Engineer: The target is a HigA family addiction module antidote protein from the Telluria group, possibly just one domain of it: MRTRLEEIHPGEILLAEFLQPLGLTISQLAQEIEVGQEVLATVVDRREAITADLAQRLGKRFKVSAQFWLNLQAEYDKRMLLGHLLP

The starting binder is a nanobody, numbered straight along its chain rather than by an antibody scheme: QVQLQESGGGLVQAGGSLRLSCAASGSIGSIILWTWYRQAPGKQREWVATMESSGATSYASSVEGRFTLSRDNAKNTVYLQMNSLKPEDTAVYYCNLFDGRGSYWGQGTQVTVSS

Folding the sequences together gives this model.
Amino acid sequence: MRTRLEEIHPGEILLAEFLQPLGLTISQLAQEIEVGQEVLATVVDRREAITADLAQRLGKRFKVSAQFWLNLQAEYDKRMLLGHLLP
Amino acid sequence: QVQLQESGGGLVQAGGSLRLSCAASGSIGSIILWTWYRQAPGKQREWVATMESSGATSYASSVEGRFTLSRDNAKNTVYLQMNSLKPEDTAVYYCNLFDGRGSYWGQGTQVTVSS
Repeated sequence: MRTRLEEIHPGEILLAEFLQPLGLTISQLAQEIEVGQEVLATVVDRREAITADLAQRLGKRFKVSAQFWLNLQAEYDKRMLLGHLLP
Repeated sequence: QVQLQESGGGLVQAGGSLRLSCAASGSIGSIILWTWYRQAPGKQREWVATMESSGATSYASSVEGRFTLSRDNAKNTVYLQMNSLKPEDTAVYYCNLFDGRGSYWGQGTQVTVSS
């Protein structure tokens, strides 16, 4: 069983499930949803969390609920916290 | 690990209907998203429809009102009912499953709508 898959950051999902299948770049998406490129780049690079504002913008663009993104983030955060606390 | 088997494509006259199926097998985790895409020759791949784990569905504007997603969780299968088909719906339709462990693609099924 691969432990890395259970700790996938929402930025990896944005890249693999939305950007890559559609041939959409970070620059193009940033322009379309009116956020800075660095905001998306840091999320895709797993350096920043998806905020509520970003979740709403992504939800509107990709026609999934904002809650979809927030749930992915919450699961990631929970697994990272559990790994930190358990050693 | 996870394999997707698409079926139900074929040749149909304009105004007709088809039902596509996508069945997942193997070591499937928790199903998070089902997505259908399509690609016509010489065109970019286009999103068609998505079902979230909650059952919530979304459709591209070009198919909304004509296409309907449904699922059978016991069979790990998603269906795309396509009604009122038009020649511009002609494409290879691809199923994608995201199960929290990875992203999986089917082989595609051809849909051809003749006038």

What does the site look like?

Analyst: The target's helices supply a largely hydrophobic surface of I13, F18, P21, L22, F68 and L72, along with the acidic E17. Its loops add I8, K63, V64 and S65. Every structure and outcome here, however believable, is computed rather than measured.

Engineer: The first trial is N96Q in the binder's CDR3, where the asparagine only grazes target E17. How should it rank against the parent sequence, meaning the best design so far?

Analyst: Far below it in predicted binding. The variant has no reliable placement on the target. Glutamine keeps the amide but adds a methylene, so length may matter here.

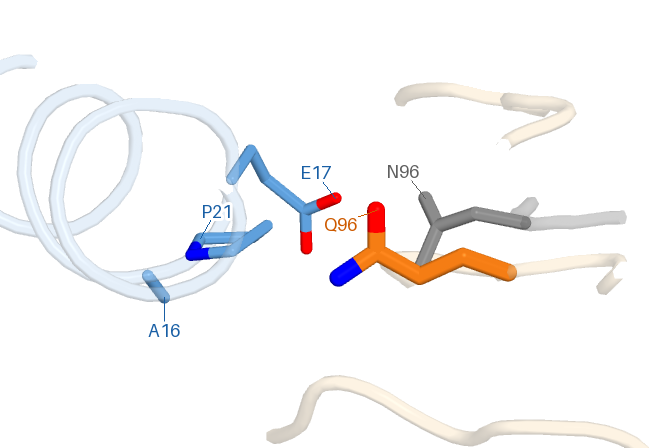
N96Q near target A16, E17 and P21, with the old side chain gray, the new one orange and target residues blue. The close-ups each come from a single predicted structure, whose polar contacts are dashed; the text goes by what most predictions agree on, which may be fewer bonds.

Engineer: Binder S103, also in CDR3, hydrogen-bonds to target E17. Would S103R disrupt binding?

Analyst: Yes, predicted binding is badly disrupted, and no convincing complex emerges. Arginine might seem a natural partner for glutamate, but it is probably too large for this spot.

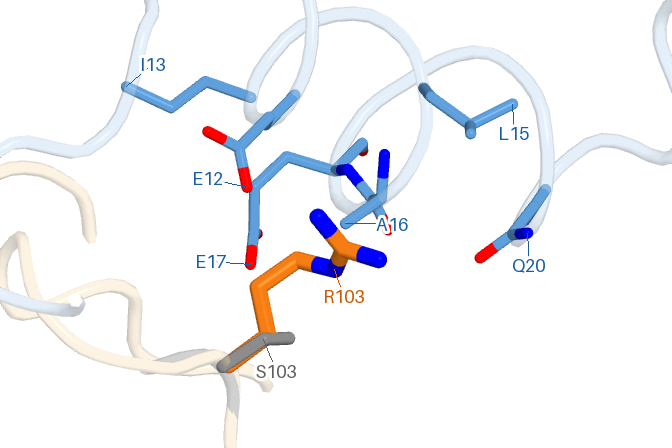
S103R laid onto the earlier design's pose, beside target I13, A16 and E17.

Engineer: In CDR1, binder I32 rests against target F68, and binder L33 against target F18 and F68. Does I32T+L33F leave binding intact?

Analyst: No, it is predicted to impair binding. F33 keeps both aromatic partners and adds target V64, but T32 makes no lasting contact. Losing hydrophobic cover on F68 could be the cost, though the swaps aren't separated.

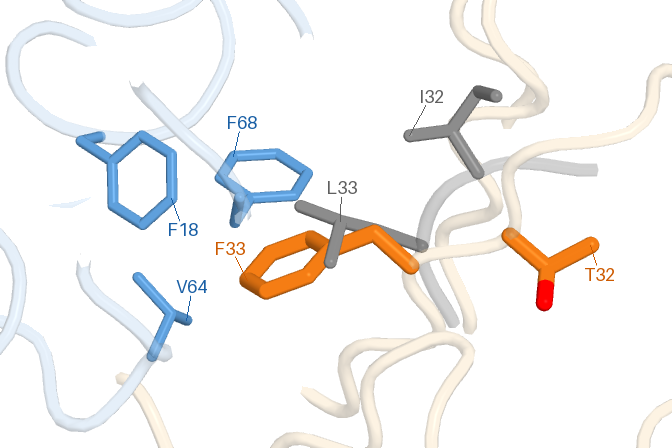
I32T+L33F with target F18, V64 and F68.

Engineer: Binder E52 in CDR2 lies against target V64 and hydrogen-bonds to target S65 and its backbone. Where does E52N rank?

Analyst: Far below the parent sequence in the predictions, with no trustworthy binding arrangement. Asparagine is shorter and neutral, so it probably can't reproduce the carboxylate's hold on that loop.

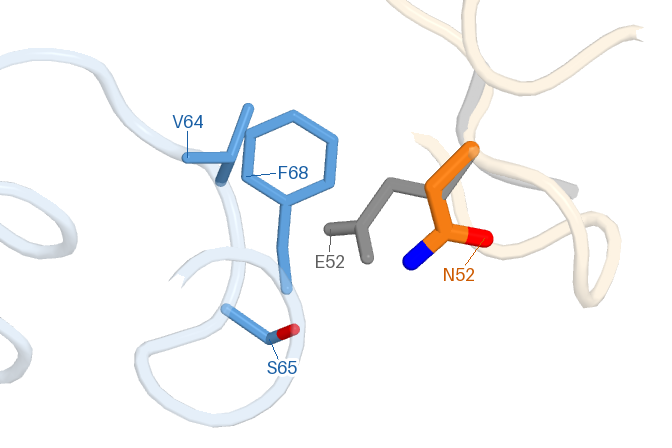
E52N laid onto the earlier design's pose, near target V64, S65 and F68.

Engineer: Would N96D, at the binder asparagine that skims target E17, disrupt binding?

Analyst: Yes, binding is expected to weaken, and the placement becomes uncertain. Aspartate matches asparagine in size, but it gives up a hydrogen-bond donor and puts a negative charge near E17, which may repel it.

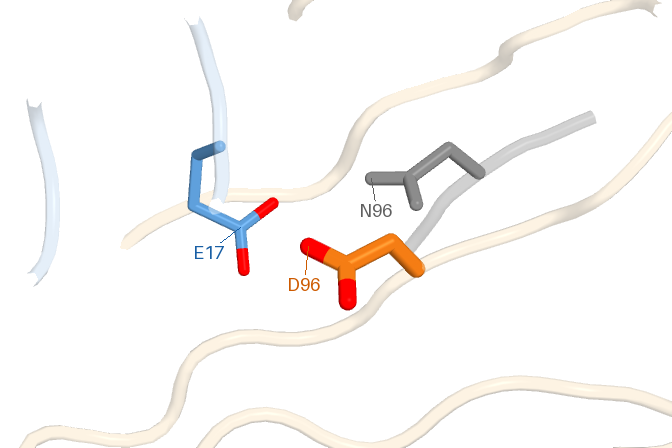
N96D beside target E17.

Engineer: Does L33V leave binding intact? That binder leucine sits against target F18 and F68.

Analyst: No, modelled binding suffers, and the complex is no longer well defined. Valine is still hydrophobic, but it is shorter and branches near the backbone, so it may fall short of those rings.

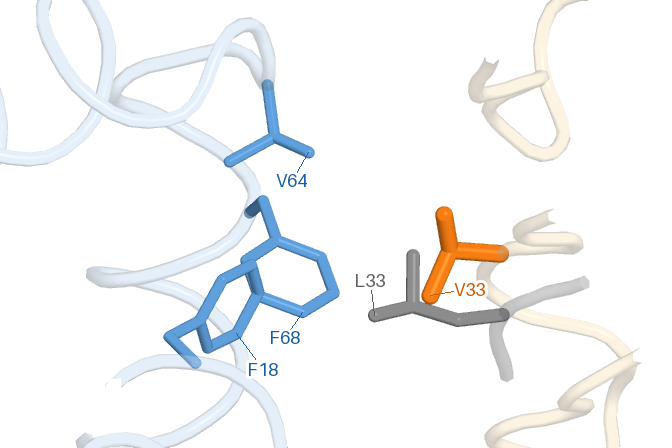
L33V with target F18, V64 and F68.

Engineer: Take E52N+Y59W in CDR2. Binder E52 holds target V64 and S65, while binder Y59 just brushes target K63. How does the pair rank?

Analyst: Far below the parent sequence in predicted binding, without a dependable pose. E52N does comparable damage alone, so this says little about the tryptophan except that it offers no rescue.

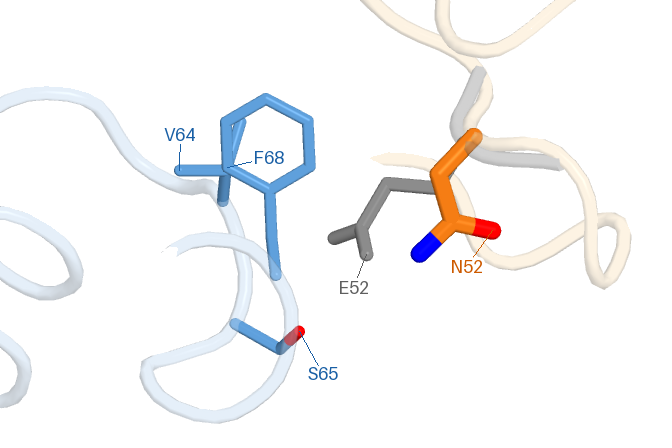
The E52N swap laid onto the earlier design's pose, with target V64, S65 and F68.

Engineer: Binder Y59 lies at the edge of target K63, and binder F98 in CDR3 presses on target I13 and E17. Would Y59W+F98L disrupt binding?

Analyst: No, predicted binding looks about the same, and the parent sequence stays. W59 makes a backbone hydrogen bond to K63, and L98 keeps the phenylalanine's partners. Binder I32 gains target L72 while binder L33 loses target F18, so gains and losses may cancel.

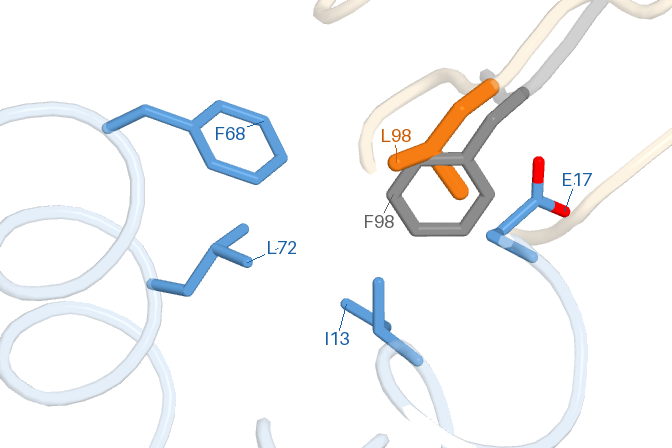
The F98L swap among target I13, E17, F68 and L72.

Engineer: Does F98L+S103T leave binding intact? Binder F98 covers target I13 and E17, and binder S103 hydrogen-bonds to that same glutamate.

Analyst: Yes, and it improves predicted binding, so this becomes the parent sequence. L98 and T103 preserve those contacts, and binder I32 again reaches target L72. The smaller leucine may let the hydrophobic surfaces settle together, but neither swap is tested alone, so the credit belongs to the pair.

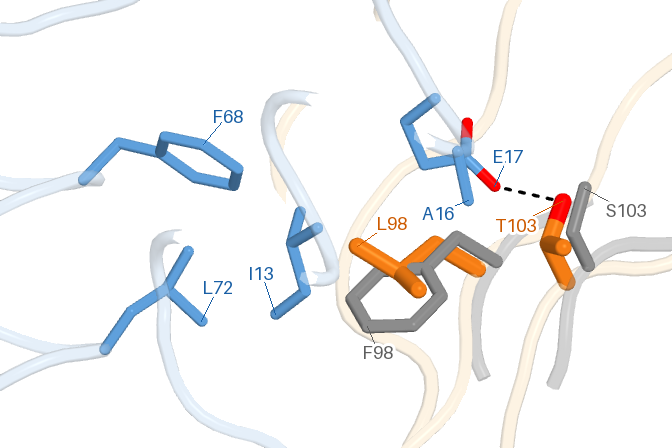
F98L+S103T with target I13, A16, E17, F68 and L72.

Engineer: On this parent sequence, binder N96 still has only a glancing contact with target E17. How should N96Y rank?

Analyst: Far lower, by prediction, and it finds no convincing seat on the target. A bulky ring probably doesn't fit where even glutamine is poorly tolerated.

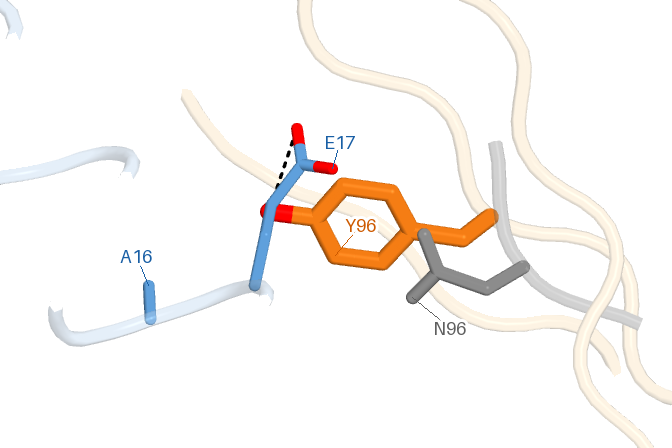
N96Y near target A16 and E17.

Engineer: Binder L33 now leans on target F68. Would L33V disrupt binding in this background?

Analyst: Yes, the computed loss is large, and again the placement is unreliable. Seeing a loss in both backgrounds supports the idea that this position needs more reach than valine has.

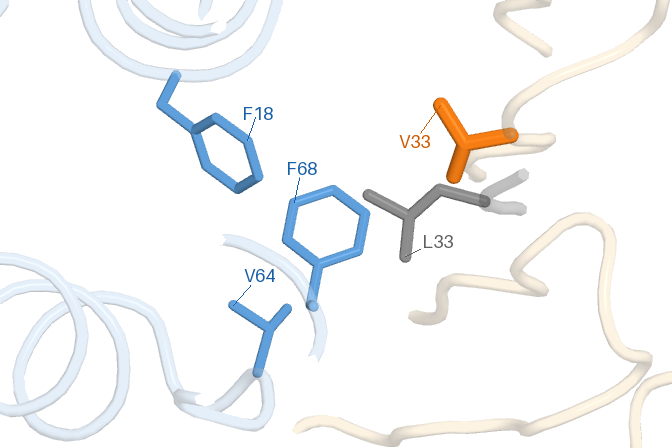
L33V alongside target F18, V64 and F68.

Engineer: Binder S58 in CDR2 lies against target K63 and hydrogen-bonds to its backbone. Binder R101 in CDR3 grazes target I8. Does S58G+R101K leave binding intact?

Analyst: No, it is expected to impair binding. G58 keeps only a faint contact with K63, although binder Y59 picks up a backbone hydrogen bond there. K101 is as peripheral as the arginine. Losing the serine's hold is the likelier cause, but it isn't isolated.

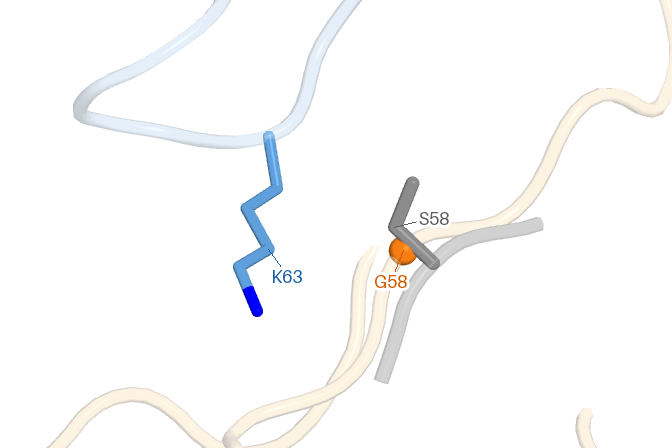
The S58G swap next to target K63.

Engineer: Binder L98 contacts target I13 and E17, and binder G102 lightly touches target I8. Where does L98F+G102P rank?

Analyst: Far below the parent sequence in predicted binding, and the binder shifts position. F98 meets target I13, F68 and L72 but leaves E17, while P102 settles against I8. Binder N96 gains a hydrogen bond to E17, but binder T103 loses its own, and binder I32 loses L72. The starting design accommodates F98, so I suspect the rigid proline reshapes CDR3, though both swaps could contribute.

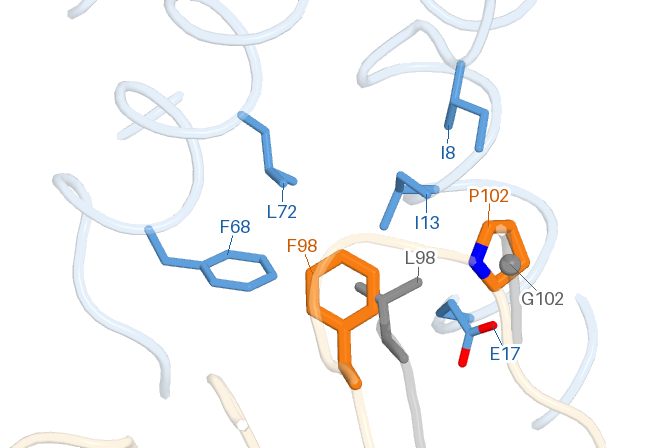
L98F+G102P with target I8, I13, E17, F68 and L72.

Engineer: Would N96H disrupt binding, given how lightly binder N96 touches target E17?

Analyst: Yes, severely in the predictions, with no well-defined complex. Glutamine, aspartate, tyrosine and histidine all fall short of asparagine, which suggests a need for a small, neutral polar group. A faint contact doesn't mean a position is free to change.

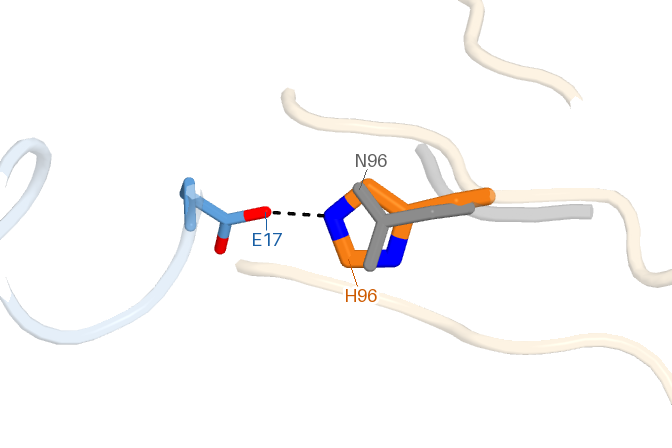
N96H beside target E17.

Engineer: Binder I32 rests on target F68 and L72. Does I32L leave binding intact?

Analyst: Yes, and predicted binding improves, so it joins the parent sequence. L32 actually touches both residues more lightly, while binder E52 gains close contact with target S65. Moving the branch away from the backbone may ease the fit nearby, but the contacts don't clearly explain the gain.

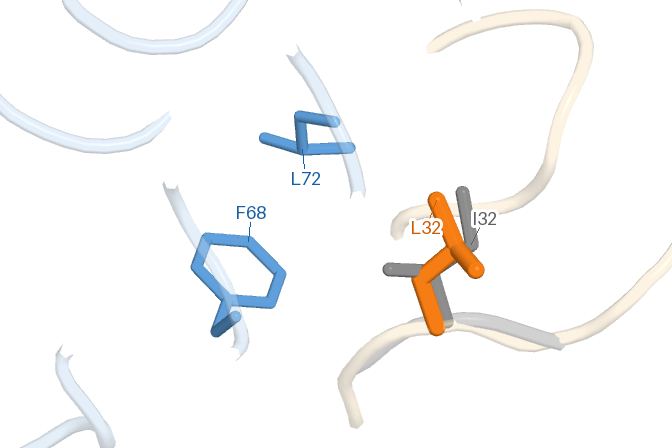
I32L with target F68 and L72.

Engineer: Binder T103 hydrogen-bonds to target E17. How should T103G rank?

Analyst: Above the parent sequence in predicted binding, and it is carried forward. G103 only skims E17, but binder N96 now hydrogen-bonds to that glutamate. Removing the side chain may give the asparagine room to take over, which would also fit arginine's poor showing at 103.

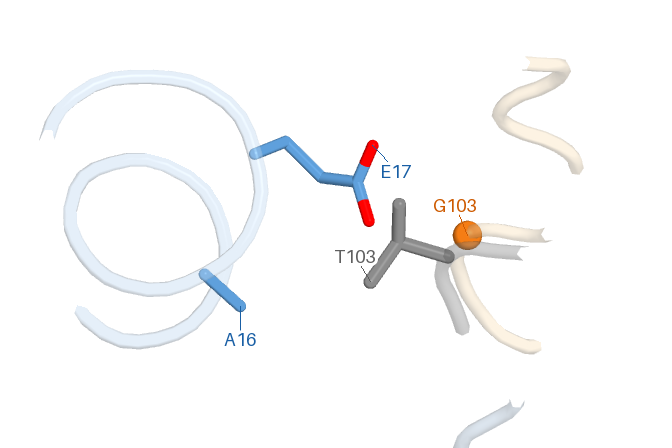
T103G near target A16 and E17.

Engineer: Binder L98 now nestles against target I13, E17 and F68, while binder R101 brushes target I8. Would L98Y+R101H disrupt binding?

Analyst: Yes, predicted binding falls sharply. Y98 keeps I13 and E17 but loses F68, and binder L33 loses its contact with target V64. H101 still only grazes I8. Tyrosine's bulk and hydroxyl may suit this hydrophobic patch poorly, though the histidine can't be cleared of a role.

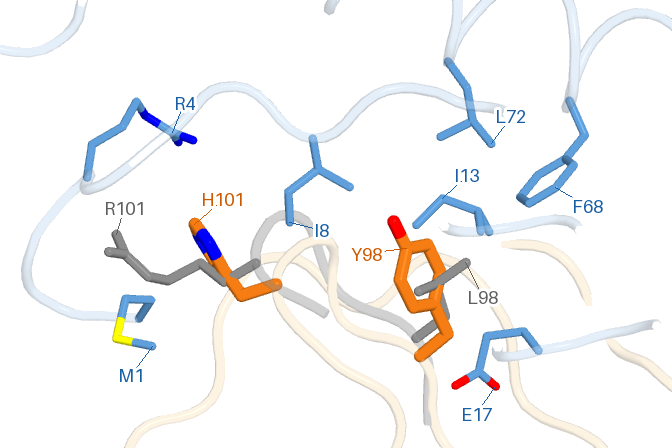
L98Y+R101H with target I8, I13, E17, F68 and L72.

Engineer: Which design comes out best overall?

Analyst: The one carrying I32L+F98L+S103G relative to the start. It is predicted to bind far better than the starting nanobody, with a confidently modelled interface. Its sequence is: QVQLQESGGGLVQAGGSLRLSCAASGSIGSILLWTWYRQAPGKQREWVATMESSGATSYASSVEGRFTLSRDNAKNTVYLQMNSLKPEDTAVYYCNLLDGRGGYWGQGTQVTVSS

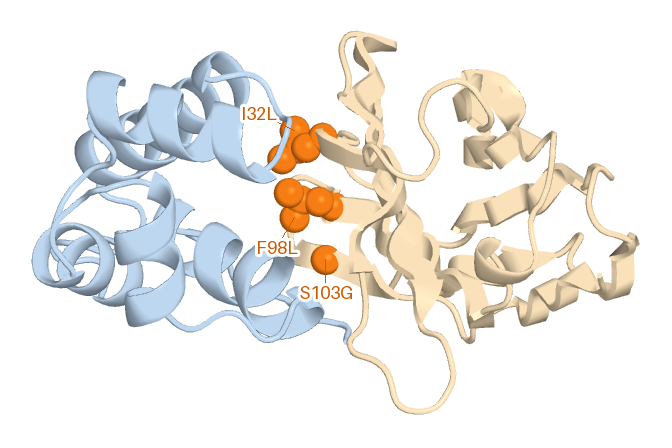
The whole final complex, with the target pale blue, the binder pale orange and side chains that differ from the start as orange spheres.

Engineer: So what does this target want from a binder?

Analyst: The predictions favor leucines over its hydrophobic surface: binder L33 on target F18, V64 and F68, binder L98 on target I13, E17 and F68, and binder L32 lightly alongside. At target E17 they favor a neutral amide donor, binder N96, with glycine at binder 103.

On the target's loop, they favor keeping the carboxylate of binder E52 at S65 and the hydroxyl of binder S58 at K63. The binder's framework contributes too, although no trial varies it: Y37 hydrogen-bonds to the backbone of target E17 and covers target P21 and L22, W47 lies on target K63, and W105 on target P21.

In the binder, the predictions argue against larger or acidic residues at 96, arginine at 103, valine at 33 and asparagine at 52. Threonine at 32, glycine at 58, tyrosine at 98 and proline at 102 are suspect as well, but only on the evidence of paired swaps.